Engineer: The target is an ABM domain-containing protein: MYVIVWEYEVRAGAAAAFERLYGADGGWAALFRRHPGYLGTELLGDAQAPGRYLTIDRWRSPAEYQACLAAARADYATLDAEGDALTLHERCLGRFRAPD
The starting nanobody, numbered sequentially along its chain, is: QLQLQESGPGLVKPSETLSLTCTVSGGKVQTRGAYWGWIRQPPGKGLEWIGHIDEFGDTKYNPSLENRVTISVDTSKNQFSLKLSSVTAADTAVYYCARSYDEEDMRSASAVDYRGQGTLVTVSS

Here is the predicted structure of the unmutated complex.
């Protein structure tokens, strides 16, 4: 299992729209679900810092994640532009594997 | 709408370092799944991939250039940059910054999602 963790700082007043887009039932999840190897996304809000979020994206393999990006690039770019309007910062915290 | 704009000196002396900046607007330079790269076209020749940086900060460079190339990102300025050291007349070209969600399109210098207008850099005394 391949896991990617992203951190976001959301613009003031944008939290509801951000949660709708990045949540497990949102536009990102709907896009990824159409491709082989997607296992799901968790969206976590920081209990101590309003406006700070993590997404935890789970994929079967890195190759399937990369294949999704290539196949869906136009739709990906559209969602990315929408998300960019809602956030101040985004940062990849890391890519992880499930140990054996 | 995403826009990419190259900036930097148009004239560089031999043996010096060519330094270019790509300013990104309408998007974030640190973006899920994105490859940000530099491509050049010498006069009368085809497009040549210089290198790129991925969403994780990992870089890949054209083997013919890799000893002289550095690509970096400045997320606070929403920019990424190219440094090409020890330039010669052979490095005279139009330089483009680009984004793709497909690494092979970037590496082949083809069908990238977005590319800047390009900036001519001349290496001359």
């Amino acid at each position: 299992m391949y896991v990617i963790v992203w951190e976001y700082e959301v613009r003031a007043g944008a939290a509801a729209a951000f949660e709708r887009l990045y949540g497990a039932d949102g536009g990102w999840a709907a896009l990824f679900r159409r491709h082989p190897g997607y296992l799901g996304t968790e969206l976590l809000g920081d209990a101590q810092a309003p406006g700070r979020y993590l997404t935890i994206d789970r994929w079967r393999s890195p190759a399937e994640y990369q294949a999704c990006l290539a196949a869906a690039r136009a739709d990906y770019a559209t969602l990315d532009a929408e998300g960019d309007a809602l956030t101040l910062h985004e940062r990849c915290l890391g890519r992880f594997r499930a140990p054996d | 709408q995403l826009q990419l704009q190259e900036s930097g000196p148009g004239l560089v002396k031999p043996s010096e370092t060519l330094s270019l900046t790509c300013t990104v607007s309408g998007g974030k330079v640190q973006t899920r799944g994105a490859y940000w790269g530099w491509i050049r076209q010498p006069p009368g020749k085809g497009l040549e991939w210089i290198g790129h940086i991925d969403e994780f900060g990992d870089t890949k460079y054209n083997p013919s250039l890799e000893n002289r190339v550095t690509i970096s990102v400045d997320t606070s300025k929403n920019q990424f940059s190219l440094k090409l050291s020890s330039v010669t007349a052979a490095d005279t070209a139009v330089y483009y910054c680009a984004r793709s969600y497909d690494e092979e399109d970037m590496r082949s210098a083809s069908a990238v999602d977005y590319r800047g207008q390009g900036t001519l850099v001349t290496v001359s005394s």

Analyst: Every structure and binding outcome here is computed rather than measured.

Engineer: How does F56R, in the binder's CDR2, fare?

Analyst: It ranks lower than the start. Phe56 rests against Ile4, Cys92 and Arg95 on the target's strands, while the arginine version cannot be placed reliably. Trading the ring for a positive charge beside Arg95 probably costs packing and adds repulsion.

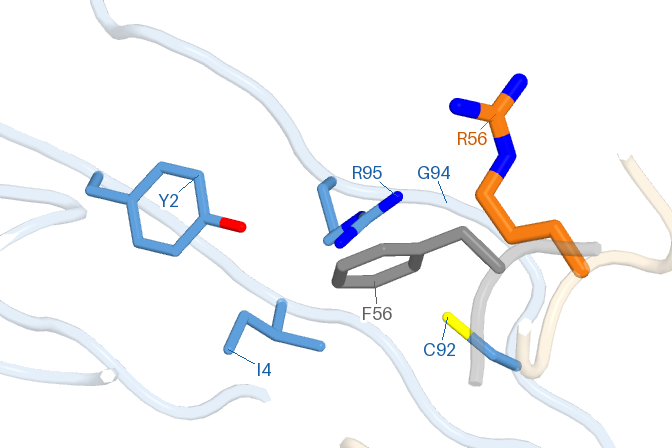
F56R, with the old side chain gray, the new one orange, and target residues including Ile4, Cys92 and Arg95 blue. Each close-up shows one of several predicted models, with close polar atoms joined by dashes; the description keeps to bonds found in a majority of the models.

Engineer: What about the opposite charge, F56D?

Analyst: That also comes out behind in the prediction, with no dependable bound structure. Aspartate could in principle pair with the target's Arg95, but it is likely too small and polar to cover Ile4 and Cys92 as the ring does.

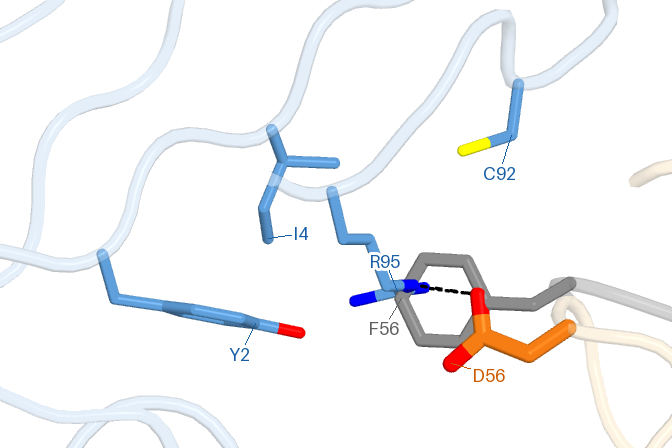
F56D beside target residues Tyr2, Ile4, Cys92 and Arg95.

Engineer: And D58K, in the same loop?

Analyst: Predicted binding is weaker. The binder's Asp58 forms a salt bridge with the target's Arg95. The lysine's placement is uncertain, but reversing the charge presumably turns that attraction into repulsion.

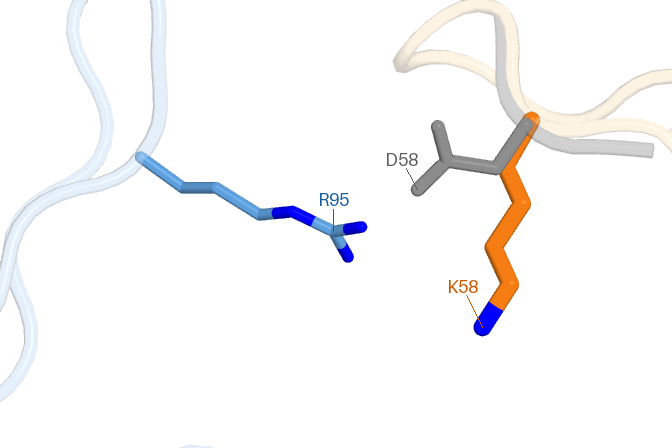
D58K with the target's Arg95.

Engineer: What does A111Y do in CDR3?

Analyst: It ranks higher and becomes the best design so far. Ala111 only grazes the target's Arg73, and the tyrosine makes no consistent target contact, so the local contacts don't explain the gain. Elsewhere, the binder's Arg32 gains packing against the target's Trp28, which may point to an indirect effect.

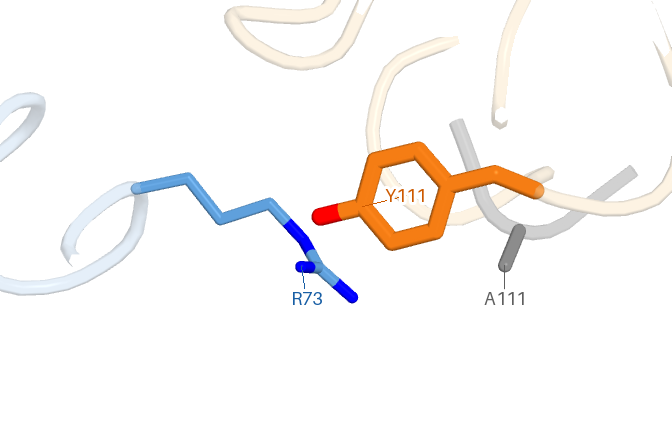
A111Y with the target's Arg73.

Engineer: With Tyr111 carried forward, how does F56L compare?

Analyst: It ranks far lower, and no reliable binding arrangement emerges. Leucine is still hydrophobic, so that property alone seems insufficient. The patch formed by the target's Ile4, Cys92 and Arg95 may need phenylalanine's broad, flat face.

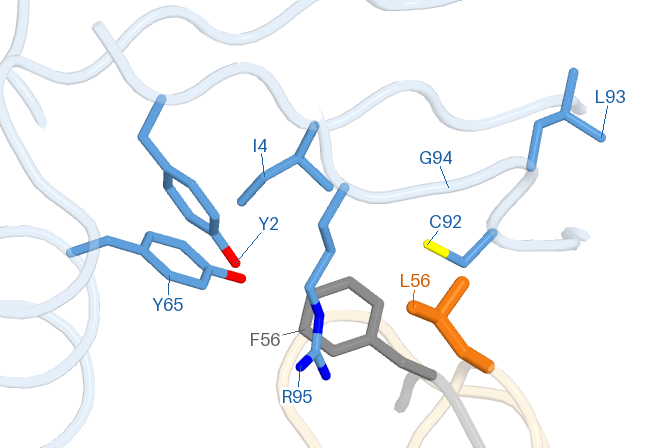
F56L among target residues including Ile4, Cys92 and Arg95.

Engineer: What happens with R99L in CDR3?

Analyst: It is predicted to destabilize the complex greatly. In the best design so far, Arg99 only brushes Ala77 and Asp80 on a target helix, though it forms a salt bridge with Asp80 in the starting design. The leucine candidate has no trustworthy structure, so lost charge attraction is only a possible cause.

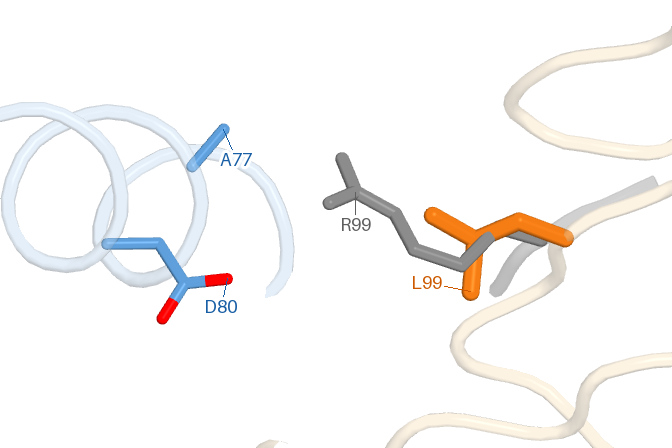
R99L near the target's Ala77 and Asp80.

Engineer: How about T31W in CDR1?

Analyst: It comes out far behind in the prediction. Thr31 sits at the edge of contact with the target's Trp6, Asp80 and Glu90. Tryptophan's position is unresolved, but its rigid double ring may be hard to fit between them.

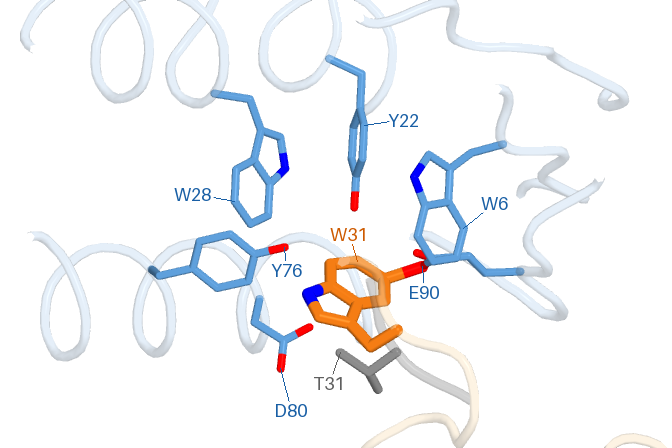
T31W among target residues including Trp6, Asp80 and Glu90.

Engineer: And K28Y, also in CDR1?

Analyst: Predicted binding is much weaker. Despite the like charge of the target's Arg11 nearby, Lys28 is well connected to the target: it forms a salt bridge with Asp84, hydrogen bonds to Thr87 and to the backbone of both, and lies against Leu88 and His89. The tyrosine version finds no convincing fit, probably because a neutral ring cannot replace the ammonium group in that network.

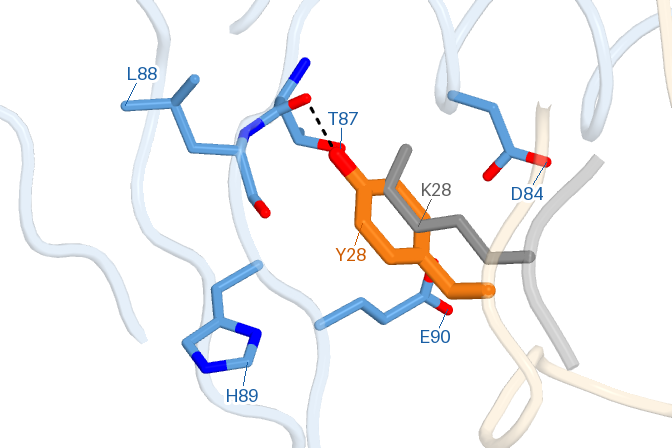
K28Y with the target's Asp84, Thr87, Leu88, His89 and Glu90.

Engineer: What comes of A34G in that loop?

Analyst: It ranks far higher and is the new best design so far. Ala34 has no consistent target contact, and glycine merely skims the target's Leu69. Nearby, however, the binder's Gln30 now lies against the target's Glu90, and the binder's Thr31 gains hydrogen bonds to the target's Asp80 and Glu90. Removing the methyl group may give CDR1 the room or backbone freedom to settle more closely.

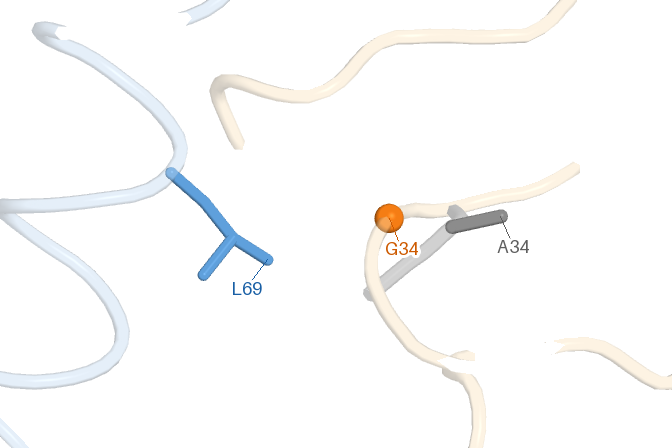
A34G near the target's Leu69.

Engineer: With Gly34 and Tyr111 both in place, what does Q30G do?

Analyst: It is predicted to destabilize the complex considerably. Gln30 packs against the target's Glu90 and Arg91, whereas glycine hardly reaches Trp6 and Glu90. Its CDR1 neighbors shift too: despite some new contacts, Lys28 loses its salt bridge to the target's Asp84, and Thr31 its hydrogen bond to Glu90. Glutamine may therefore help position the whole loop.

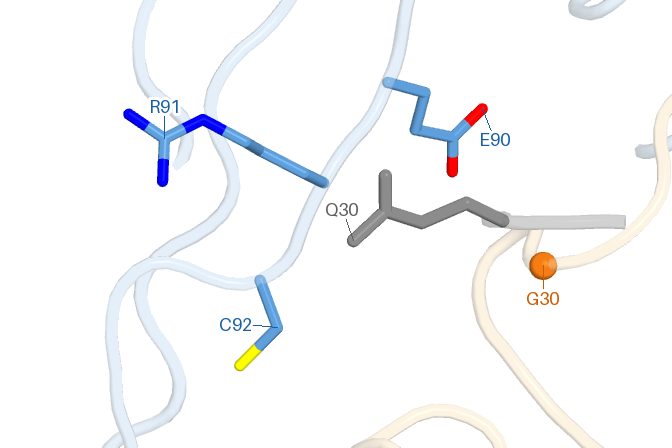
Q30G beside the target's Glu90, Arg91 and Cys92.

Engineer: How does Y111W fare?

Analyst: It ranks about level, so tyrosine stays. In the best design so far, Tyr111 now lies against the target's Arg73, and tryptophan does the same. Either aromatic face seems to suit the arginine, with no evident benefit from the larger ring.

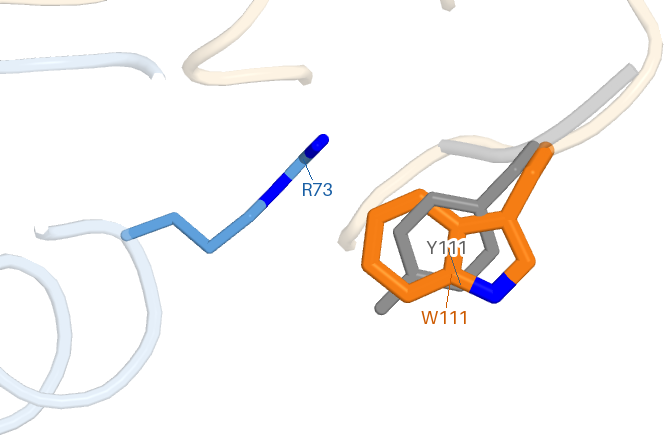
Y111W with the target's Arg73.

Engineer: What about K28S?

Analyst: That candidate ranks far lower. Serine only just reaches the target's Asp84, giving up lysine's salt bridge, its hydrogen bonds and its packing along the target's Leu88, His89 and Glu90. Together with the tyrosine result, this suggests the position needs both reach and positive charge.

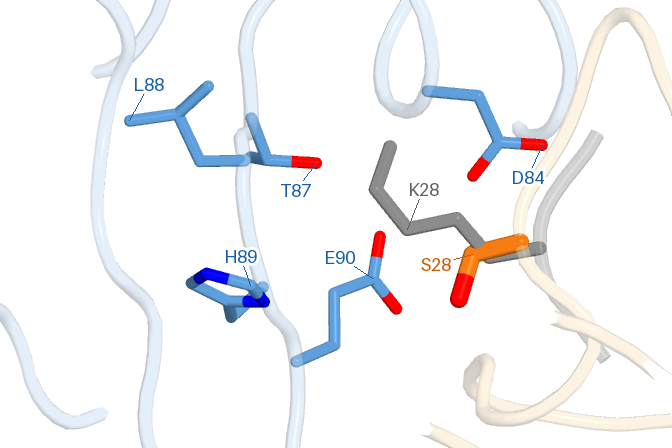
K28S with the target's Asp84, Thr87, Leu88, His89 and Glu90.

Engineer: And E55I in CDR2?

Analyst: Predicted binding is far weaker. Glu55 lies against the target's Trp6 and Tyr65 and hydrogen bonds to the latter. Isoleucine keeps only the Trp6 contact, and several CDR1 contacts rearrange. Even between aromatic residues, a polar tip that can accept tyrosine's hydrogen bond appears more useful than extra hydrophobicity.

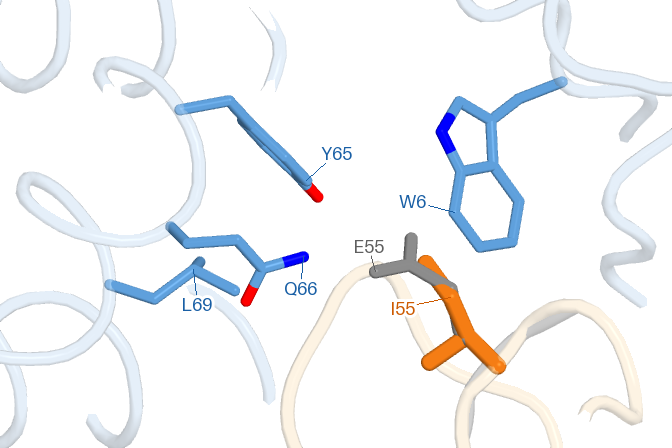
E55I among the target's Trp6, Tyr65, Gln66 and Leu69.

Engineer: What is the result for T31R?

Analyst: The prediction is essentially unchanged, and Thr31 is retained. Threonine hydrogen bonds to the target's Asp80 and Glu90, while arginine packs against Asp80 and forms a salt bridge with it. That looks like an even trade. It also suggests that a long, flexible, charged side chain can be accommodated where tryptophan fares poorly.

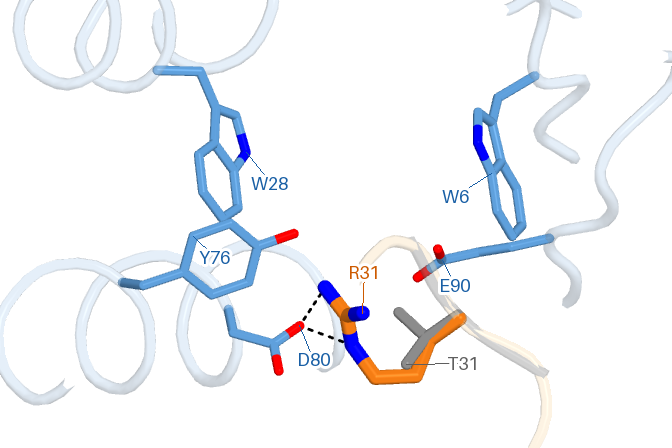
T31R among target residues including Asp80 and Glu90.

Engineer: How does D102Q in CDR3 compare?

Analyst: It falls far behind in the prediction. Asp102 touches the target's Ala70 and forms a salt bridge with Arg73. Glutamine contacts both and adds a hydrogen bond to the Ala70 backbone, but has no charge to pair. The binder's Ser100 and Tyr101 also lose their contacts with Arg73, so the salt bridge may hold that arginine in place for the rest of CDR3.

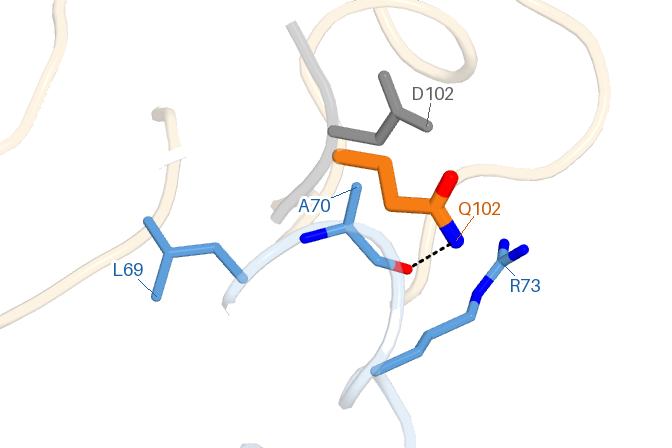
D102Q beside the target's Leu69, Ala70 and Arg73.

Engineer: And next door, Y101N?

Analyst: It ranks much lower. Tyr101 stretches along the target's helix over Arg73, Tyr76 and Ala77 and hydrogen bonds to Asp80. Asparagine retains only the Tyr76 contact, and the binder's Ser100 and Tyr111 lose hold of Arg73. New contacts from the binder's Arg32 apparently cannot make up for the ring's surface and the hydroxyl's reach.

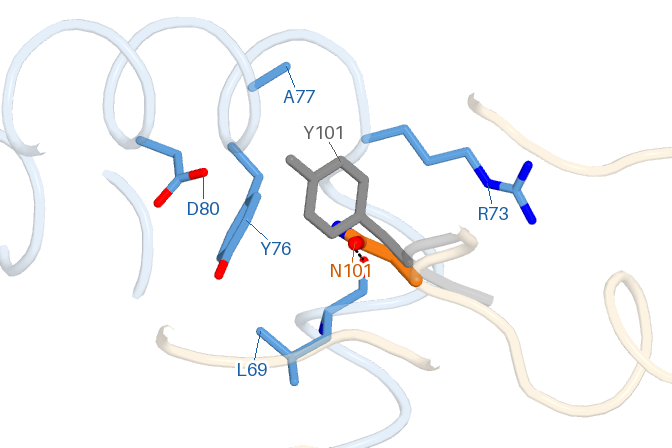
Y101N with target residues including Arg73, Tyr76, Ala77 and Asp80.

Engineer: What does R99Y do?

Analyst: Predicted binding becomes much weaker. In the best design so far, Arg99 forms a salt bridge with the target's Asp80, while the tyrosine candidate cannot be positioned with confidence. Both leucine and tyrosine remove the positive charge, which is probably what this position supplies.

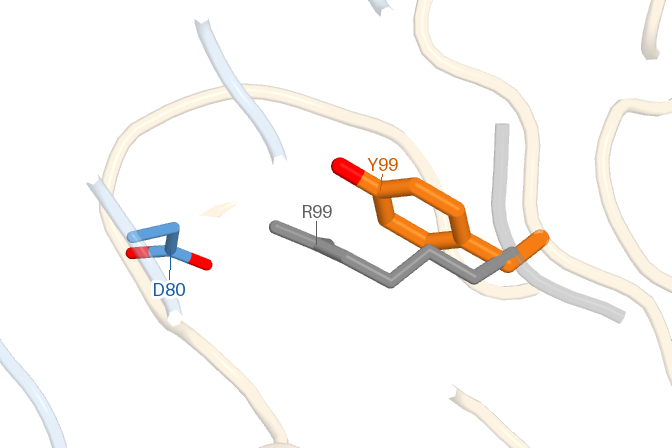
R99Y with the target's Asp80.

Engineer: How about R32M in CDR1?

Analyst: This change is predicted to destabilize the complex sharply. Methionine preserves arginine's packing against the target's Trp6, Trp28 and Phe32, but loses the salt bridge to Asp57 and a backbone hydrogen bond with Tyr76. Filling this aromatic pocket seems insufficient without a charged partner for Asp57.

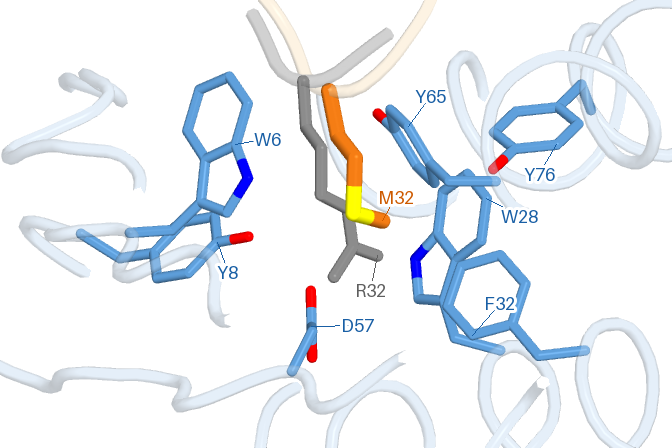
R32M among target residues including Trp6, Trp28, Phe32 and Asp57.

Engineer: And F56Y in CDR2?

Analyst: It ranks far lower. Tyrosine still lies against the target's Cys92 and Arg95 and gains a hydrogen bond to Tyr2, but phenylalanine's contact with Ile4 disappears. The hydroxyl may displace the ring from that hydrophobic spot, at a cost the new bond does not repay.

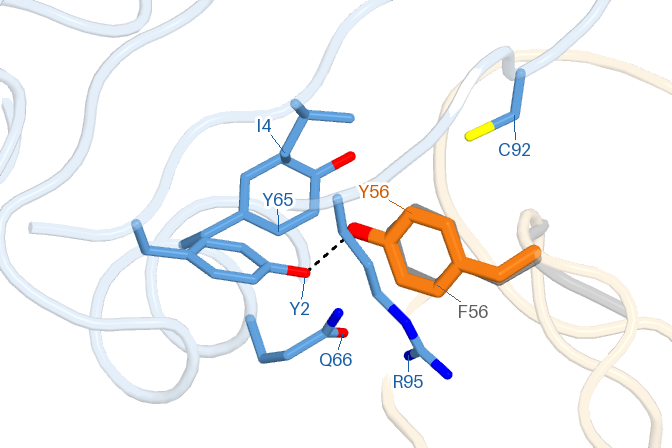
F56Y among target residues including Tyr2, Ile4, Cys92 and Arg95.

Engineer: Which design is best overall?

Analyst: A34G+A111Y, which ranks far higher than the start and has a confidently predicted interface. Its sequence is: QLQLQESGPGLVKPSETLSLTCTVSGGKVQTRGGYWGWIRQPPGKGLEWIGHIDEFGDTKYNPSLENRVTISVDTSKNQFSLKLSSVTAADTAVYYCARSYDEEDMRSASYVDYRGQGTLVTVSS

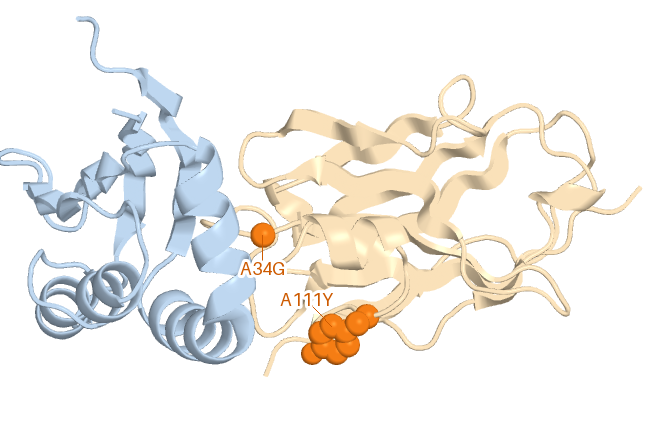
The whole final complex, with the target pale blue, the binder pale orange and the A34G+A111Y changes as orange spheres.

Engineer: What does this target want from a binder?

Analyst: The predictions favor matched charges across all three loops. On the binder, positive Lys28, Arg32 and Arg99 meet the target's Asp84, Asp57 and Asp80, respectively. The binder's negative Asp58 and Asp102 meet the target's Arg95 and Arg73. Every tested change that removes or reverses one of these charges ranks lower, even when packing survives.

They also favor specific shapes: phenylalanine at binder position 56 against the target's strands, tyrosine at 101 along its helix, glutamate at 55 to bond with its Tyr65, and glutamine at 30 against its Glu90 and Arg91. Glycine is preferred to alanine at binder position 34, perhaps because it lets CDR1 settle. There is some latitude at 111, where tyrosine or tryptophan serves, and at 31, where threonine or arginine does.

The predictions argue against tryptophan at 31, glycine at 30, a small polar residue at 101, and even conservative replacements for Phe56. A new hydrogen bond should not be assumed to compensate for a lost salt bridge or hydrophobic contact.